Target, RAD50-interacting protein 1 from Aphidini: MIKIFSNWIHVNLKIKYIFFRWHIMESLVDENKYSITDSGWMMYETLTENLNTLNKSLPASLFNKCWPILATKMSTFLFNDILLANMFNRGGAQHLLCDIRYKLLPIFSKYTVKPSIYIERLLEACRVLNYEPNFKPVTLKRNEISEILLHRIEHGNMLELE

Starting binder, a nanobody (VHH): QVQLVESGGGLVQAGGSLRLSCAASGREARRFPLGWFRQAPGKEREFVAAIRRTGGITYYADSVKGRFTISRDNAKNTVYLQMNSLKPEDTAVYYCAALYRAYSSDILPEDVAYWGQGTQVTVSS

In silico complex, binder last:
């Protein structure tokens, strides 16, 4: 079961976020204009549908063990293979944080009143990447914060692309 | 801005080894994943290897797996390509690259932020 979920995540990720160009995204004027792009939406829709199907198909005790494992695997992938694998301009950093807040978290809100607990390190990392004012991370070590910040590009670099 | 300067190219017999070096400089040089591309005469540039800034995470083209090893010295901002068991088809100009992303071996020239000038590697039979 967990291996099936791991394989599903791996296959879907080849089609979705790995082709995103996080270093050249347009900055968001405000979050009301946020929309998930075509390459991102399929992953979150597939995850939503698969979780709904499992919830209906499994005994409650087994489902309650499964969905937190999937949340952790998704969080680990987004942290290690998206955030730490890419350079981000301001727009890219904004987009990733918005995807976490407005697409990923609501998926798990159906199953817990505190979905952020299961992805706390990822959420903190995205807020660090966005230079959120007055934010003090509690789950990230000092060296992790320093590493995350190196993935942010200064604004001048985004004009070097064709 | 980032400048990349390659060294270590040359002529070597098949089965031999070479070690390429690339020194990265500039105020943003530390931020980037680093890698190597190569271009044989009449062919397009192709990905060879990449290494992330931390964690020792590396990626290789299938044609070089098991023969080439990429490594990085972050204190010197220098990336190395150890090339063993060289074949005539490895003959190319090798380019150092600073990358916008490094998550798999599917790295394209459009993922490159900065290129080096290249160093020639020639493998004779």
């Amino acid at each position: 079961m967990i291996k099936i979920f791991s394989n599903w995540i791996h296959v879907n990720l080849k089609i979705k976020y790995i082709f995103f160009r996080w270093h050249i995204m347009e900055s968001l004027v405000d979050e009301n204009k946020y929309s998930i792009t075509d390459s991102g939406w399929m992953m979150y829709e597939t995850l939503t549908e698969n979780l709904n199907t499992l919830n209906k198909s499994l005994p409650a005790s087994l489902f309650n063990k499964c969905w937190p494992i999937l949340a952790t695997k998704m969080s680990t992938f987004l942290f290690n293979d998206i955030l730490l694998a890419n350079m981000f301009n301001r727009g890219g950093a904004q987009h990733l944080l918005c995807d976490i807040r407005y697409k990923l978290l609501p998926i798990f809100s159906k199953y817990t009143v505190k979905p952020s607990i299961y992805i706390e390190r990822l959420l903190e990392a995205c807020r660090v990447l966005n230079y959120e004012p007055n934010f003090k991370p509690v789950t990230l070590k000092r060296n992790e914060i320093s590493e995350i910040l190196l993935h942010r590009i200064e604004h001048g670099n985004m004009l070097e692309l064709e | 801005q980032v400048q990349l300067v390659e060294s270590g190219g040359g002529l070597v017999q098949a089965g031999g080894s070479l070690r390429l070096s690339c020194a990265a400089s500039g105020r943003e040089a530390r931020r980037f994943p680093l890698g190597w591309f190569r271009q044989a005469p009449g062919k397009e540039r192709e990905f060879v290897a990449a290494i992330r800034r931390t964690g020792g995470i590396t990626y290789y083209a299938d044609s070089v797996k098991g023969r080439f090893t990429i490594s990085r010295d972050n204190a010197k901002n220098t990336v190395y390509l150890q090339m063993n068991s060289l074949k005539p088809e490895d003959t190319a100009v090798y380019y150092c690259a600073a990358l916008y992303r490094a998550y798999s071996s599917d790295i394209l020239p459009e993922d490159v932020a900065y290129w080096g000038q290249g160093t020639q590697v020639t493998v004779s039979s």

The site combines helices and loops. It offers nonpolar side chains (target Ile18, Met87, Leu150, Ile153), acids (Asp81, Glu147) and accessible backbone at Ala85 and Met87. Numbering is sequential along each chain and follows no antibody scheme.

All structures and outcomes here reflect a prediction model's view of the interface, not laboratory measurements. Every swap is in the binder, and each mutant is compared with its parent, the best design so far.

## Position 100: serine

Problem: What does serine in place of Tyr100 do?

Solution: It is predicted to impair binding severely. In CDR3, Tyr100 rests against target His23, Met87 and Ile153 and forms a backbone hydrogen bond with Met87. The mutant cannot be placed reliably, perhaps because serine fills so little of that space.

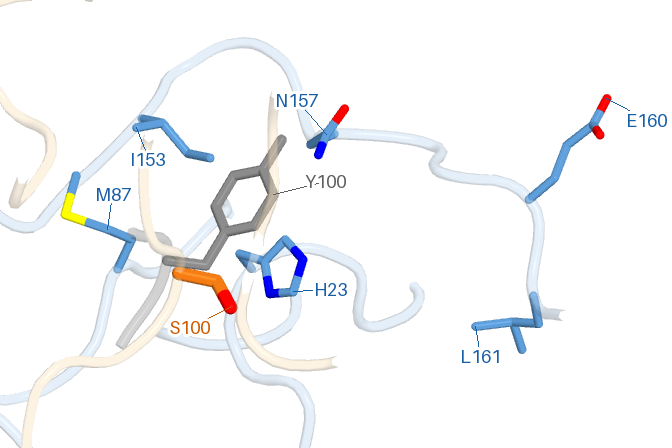
Serine (orange) in place of Tyr100 (gray), with target residues in blue, including His23, Met87 and Ile153. Each close-up shows one of several predicted models, with close polar atoms joined by dashes; the text counts only contacts that most of the models share.

## Position 54: alanine

Problem: How does alanine in place of Thr54 fare?

Solution: The swap is predicted to be neutral, so the parent stays. This CDR2 residue loses its hydrogen bond to target Glu147 but still touches it, suggesting that the hydroxyl is dispensable.

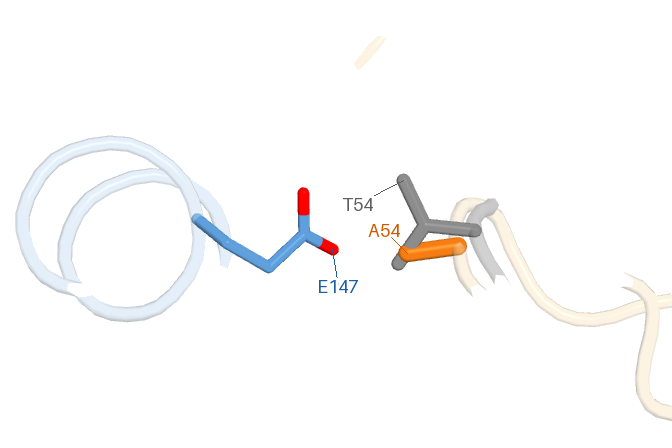
Alanine in place of Thr54, with target Glu147.

## Positions 100 and 103: valine, phenylalanine

Problem: What about valine in place of Tyr100 with phenylalanine in place of Tyr103?

Solution: The pair is far inferior by the score. The parent's Tyr103 lies against target Ile18 and Ala85, but the mutant has no trustworthy pose to compare. Losing the ring at 100 is a plausible cause, though neither swap is isolated.

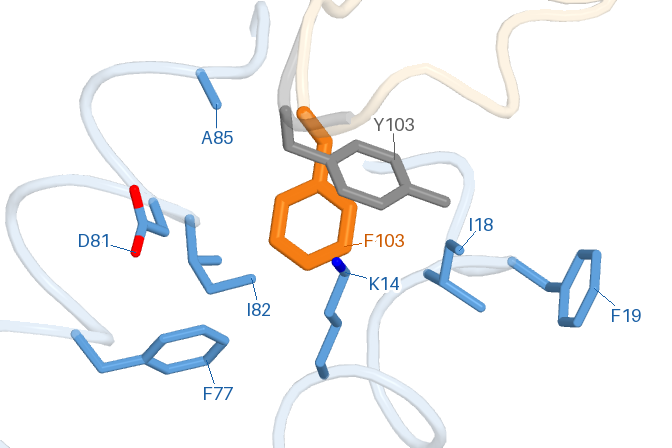
Phenylalanine in place of Tyr103, with target Ile18 and Ala85.

## Positions 100 and 114: phenylalanines

Problem: What follows from phenylalanine in place of both Tyr100 and Tyr114?

Solution: Predicted binding is about unchanged, and neither swap is kept. Phe100 retains the backbone bond and still meets target His23 and Ile153, while Phe114 lets go of target Glu160. Binder Arg101 gains a bond to target Phe20. Neither hydroxyl appears essential.

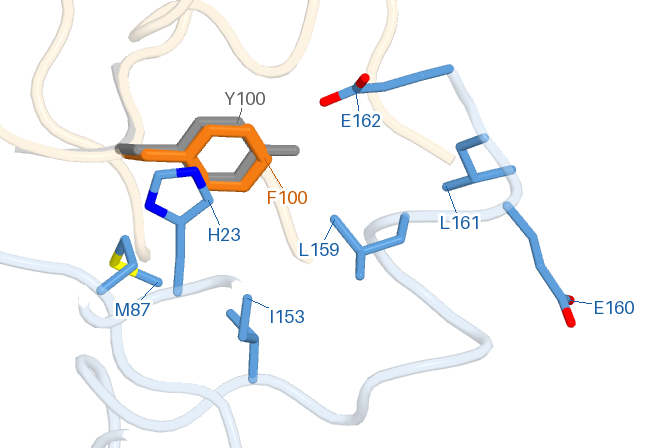
Phenylalanine in place of Tyr100, with target His23, Met87 and Ile153.

## Position 32: tyrosine

Problem: Does tyrosine in place of Phe32 matter?

Solution: It is level with the parent by the score and is not adopted. Either ring in this CDR1 position leans on target Met87, and the added hydroxyl finds no steady partner.

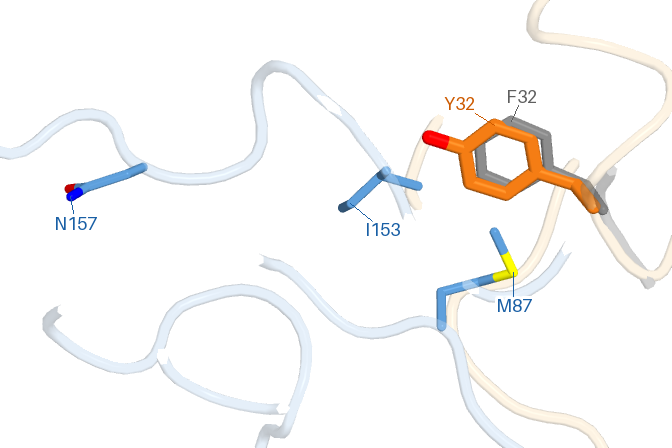
Tyrosine in place of Phe32, with target Met87.

## Positions 28 and 101: tyrosine, isoleucine

Problem: What happens with tyrosine in place of Glu28 and isoleucine in place of Arg101?

Solution: Together they are predicted to be strongly deleterious, leaving the pose uncertain. Glu28 has no lasting contact, whereas Arg101 touches target Asn86 and hydrogen-bonds to the backbone of target Ile18. Isoleucine's side chain cannot donate that bond, which may contribute.

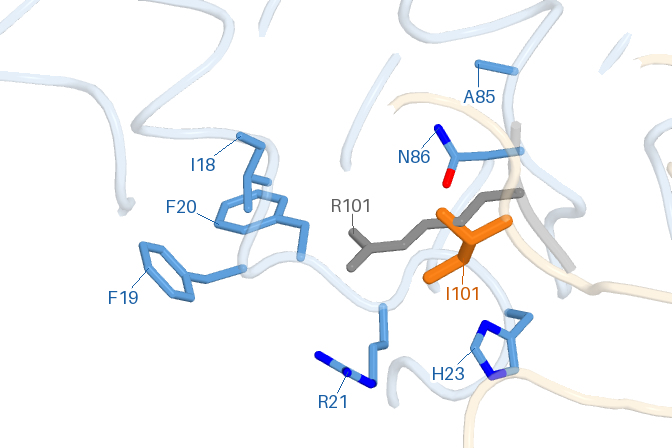
Isoleucine in place of Arg101, with target Ile18 and Asn86.

## Position 100: leucine

Problem: How does leucine in place of Tyr100 compare?

Solution: It is inferior by the score. Leucine keeps the backbone bond and the contacts with target His23 and Met87, but misses Ile153. A nonpolar side chain apparently needs a ring's reach to span this patch.

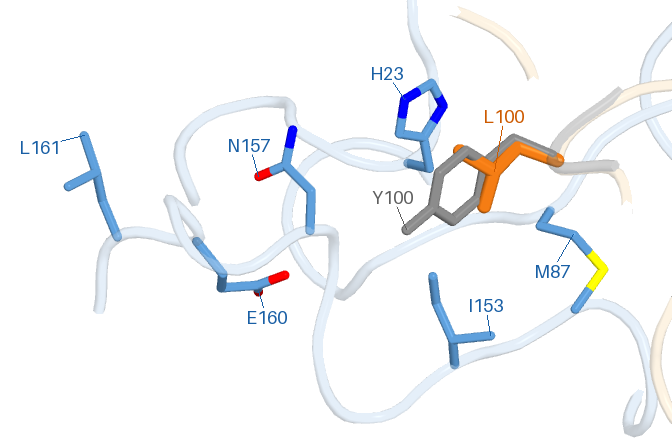
Leucine in place of Tyr100, with target His23, Met87 and Ile153.

## Position 103: proline

Problem: What is the effect of proline in place of Tyr103?

Solution: Predicted binding suffers greatly, and no dependable pose emerges. Proline removes the ring that covers target Ile18 and Ala85. It also restricts the backbone and lacks an amide hydrogen, so it may distort CDR3.

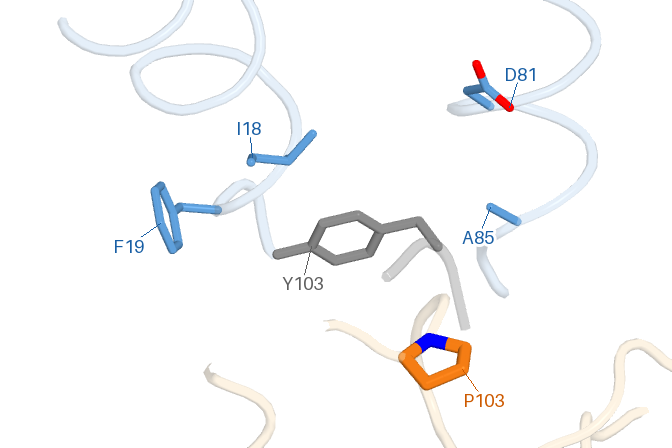
Proline in place of Tyr103, overlaid on the parent's pose, with target Ile18 and Ala85.

## Position 53: tryptophan

Problem: What does tryptophan in place of Arg53 bring?

Solution: This mutant is far inferior by the score. In CDR2, Arg53 forms a salt bridge with target Glu147 and lies along Leu150. Lost charge or added bulk could explain why the mutant finds no convincing placement.

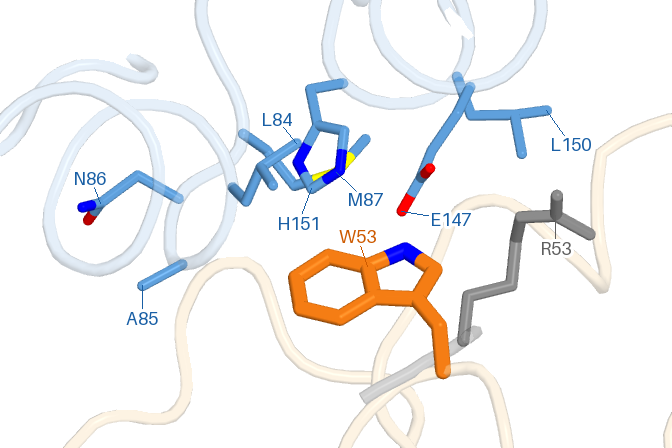
Tryptophan in place of Arg53, with target Glu147 and Leu150.

## Position 31: glycine

Problem: How does glycine in place of Arg31 fare?

Solution: It is predicted to improve binding and becomes the parent. Arg31 has a salt bridge to target Glu154, bonds to the backbone of Leu149 and Arg152, and contact with Leu150; glycine only grazes the surface. However, binder Arg30 now meets target Leu150, binder Pro33 meets target Met87, and binder Arg101 bonds to target Phe20's backbone. Glycine's flexibility may let CDR1 settle more favorably.

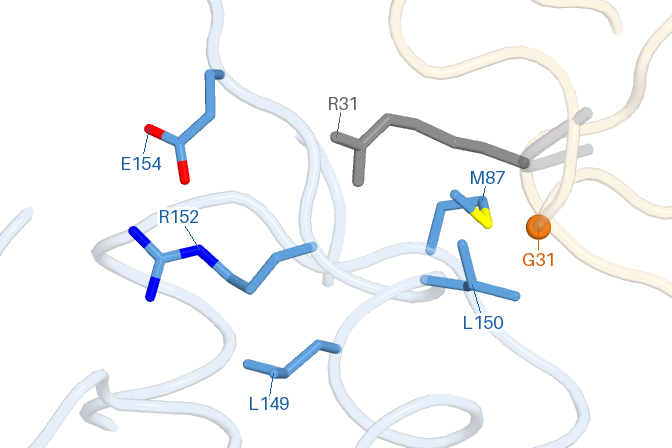
Glycine in place of Arg31, with target Met87, Leu150 and Glu154.

## Positions 100 and 101: serine, histidine

Problem: What about serine in place of Tyr100 with histidine in place of Arg101?

Solution: The combination is predicted to be deleterious. Ser100 keeps its backbone bond but loses target Ile153. His101 still touches target Asn86 but makes neither bond to the backbone of Ile18 and Phe20, probably for lack of length. New contacts from binder Tyr103 and Glu110 do not compensate.

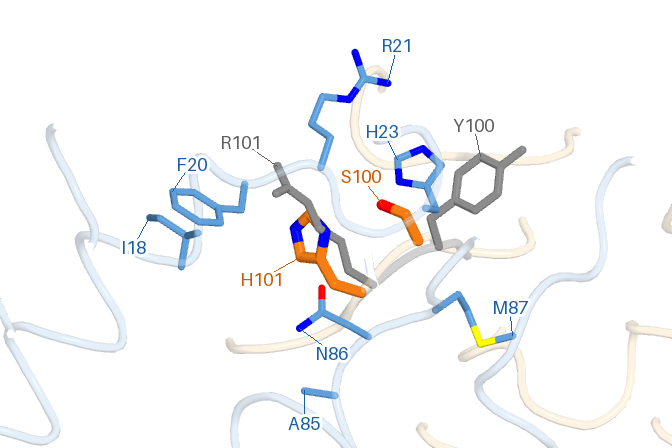
Serine and histidine in place of Tyr100 and Arg101, with target Ile18, Phe20 and His23.

## Positions 100 and 101: tryptophan, lysine

Problem: What about tryptophan in place of Tyr100 with lysine in place of Arg101?

Solution: This pair is superior by the score, and both swaps carry forward. Trp100 covers target Met87 as well as His23 and Ile153. Lys101 preserves the bonds to target Ile18 and Phe20 without arginine's close approach to the positive target Arg21. Broader packing, less repulsion or both may be responsible.

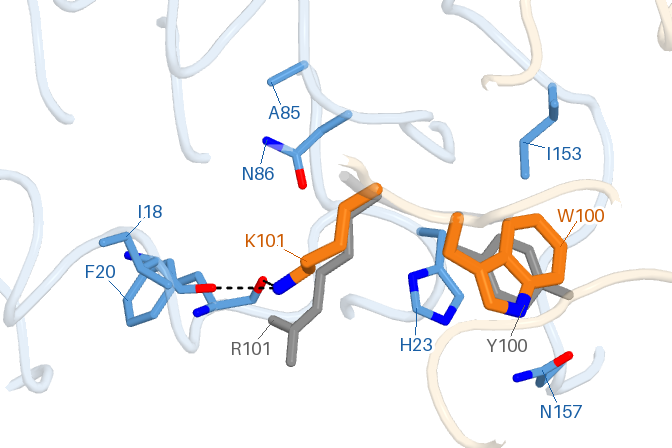
Tryptophan and lysine in place of Tyr100 and Arg101, with target Ile18, His23 and Ile153.

## Positions 100 and 103: valine, glycine

Problem: What follows from valine in place of Trp100 and glycine in place of Tyr103?

Solution: They are predicted to impair binding. Val100 holds the backbone bond and target His23 but no longer packs against Met87 or Ile153, and Gly103 gives up target Ile18. Both swaps probably leave nonpolar surface uncovered.

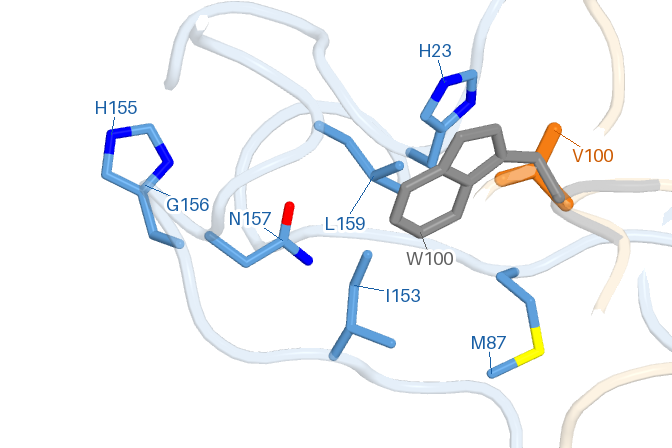
Valine in place of Trp100, with target His23, Met87 and Ile153.

## Position 103: methionine

Problem: What does methionine in place of Tyr103 do?

Solution: The swap is predicted to be beneficial and is kept. Met103 retains target Ile18, adds Tyr17 and forms a backbone hydrogen bond with Lys14. Binder Trp100 also gains a hydrogen bond to target His23. A flexible nonpolar chain may fit this helix better than a rigid ring.

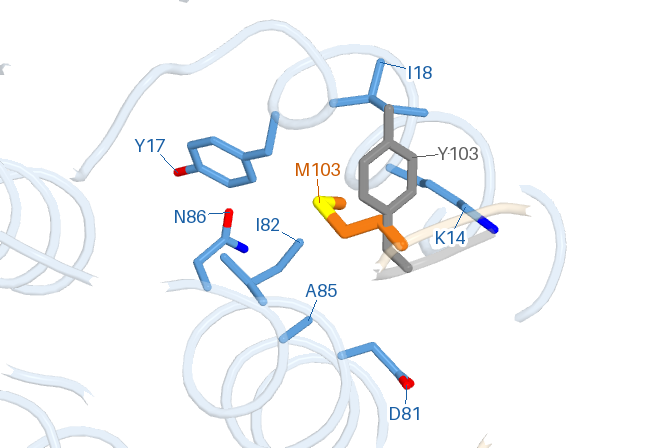
Methionine in place of Tyr103, with target Lys14, Tyr17 and Ile18.

## Positions 30 and 99: valine, tryptophan

Problem: How do valine in place of Arg30 and tryptophan in place of Leu99 fare?

Solution: They are predicted to impair binding sharply, and the parent stays. Arg30 rests on target Leu150, while Leu99 only brushes target Met87. Without a reliable mutant pose, the contacts cannot say which swap is responsible.

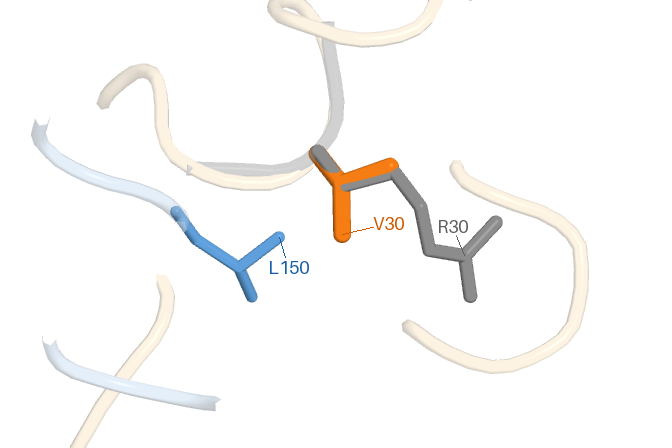
Valine in place of Arg30, with target Leu150.

## What this target wants

The best design carries Gly31, Trp100, Lys101 and Met103. It is far superior to the start by the score, and its interface is predicted with confidence.

Its sequence: QVQLVESGGGLVQAGGSLRLSCAASGREARGFPLGWFRQAPGKEREFVAAIRRTGGITYYADSVKGRFTISRDNAKNTVYLQMNSLKPEDTAVYYCAALWKAMSSDILPEDVAYWGQGTQVTVSS

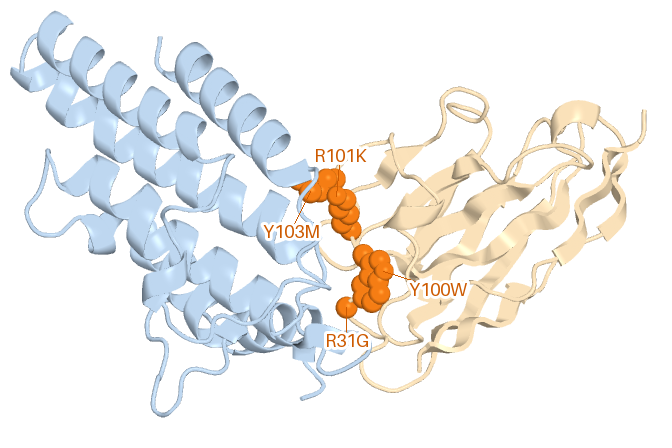
The final complex, with the target pale blue, the binder pale orange and side chains changed from the start as orange spheres.

The predictions favor a CDR3 whose backbone at 100 and 102 pairs with target Met87 and Ala85. They prefer a large aromatic at 100 spanning target His23, Met87 and Ile153, a long hydrogen-bond donor at 101 reaching the target's backbone, and methionine at 103 against target Tyr17 and Ile18.

In the favored CDR2, Arg52 and Arg53 pair with target Asp81 and Glu147, although position 52 is untested. CDR1 does better with glycine at 31, while its neighbors cover target Leu150 and Met87. Hydroxyls at binder positions 32, 54 and 114 seem optional.

The predictions disfavor small or aliphatic residues at 100, proline at 103 and tryptophan at 53. Isoleucine or histidine at 101, glycine at 103, valine at 30 and tryptophan at 99 also warrant caution, though each appears only alongside another swap.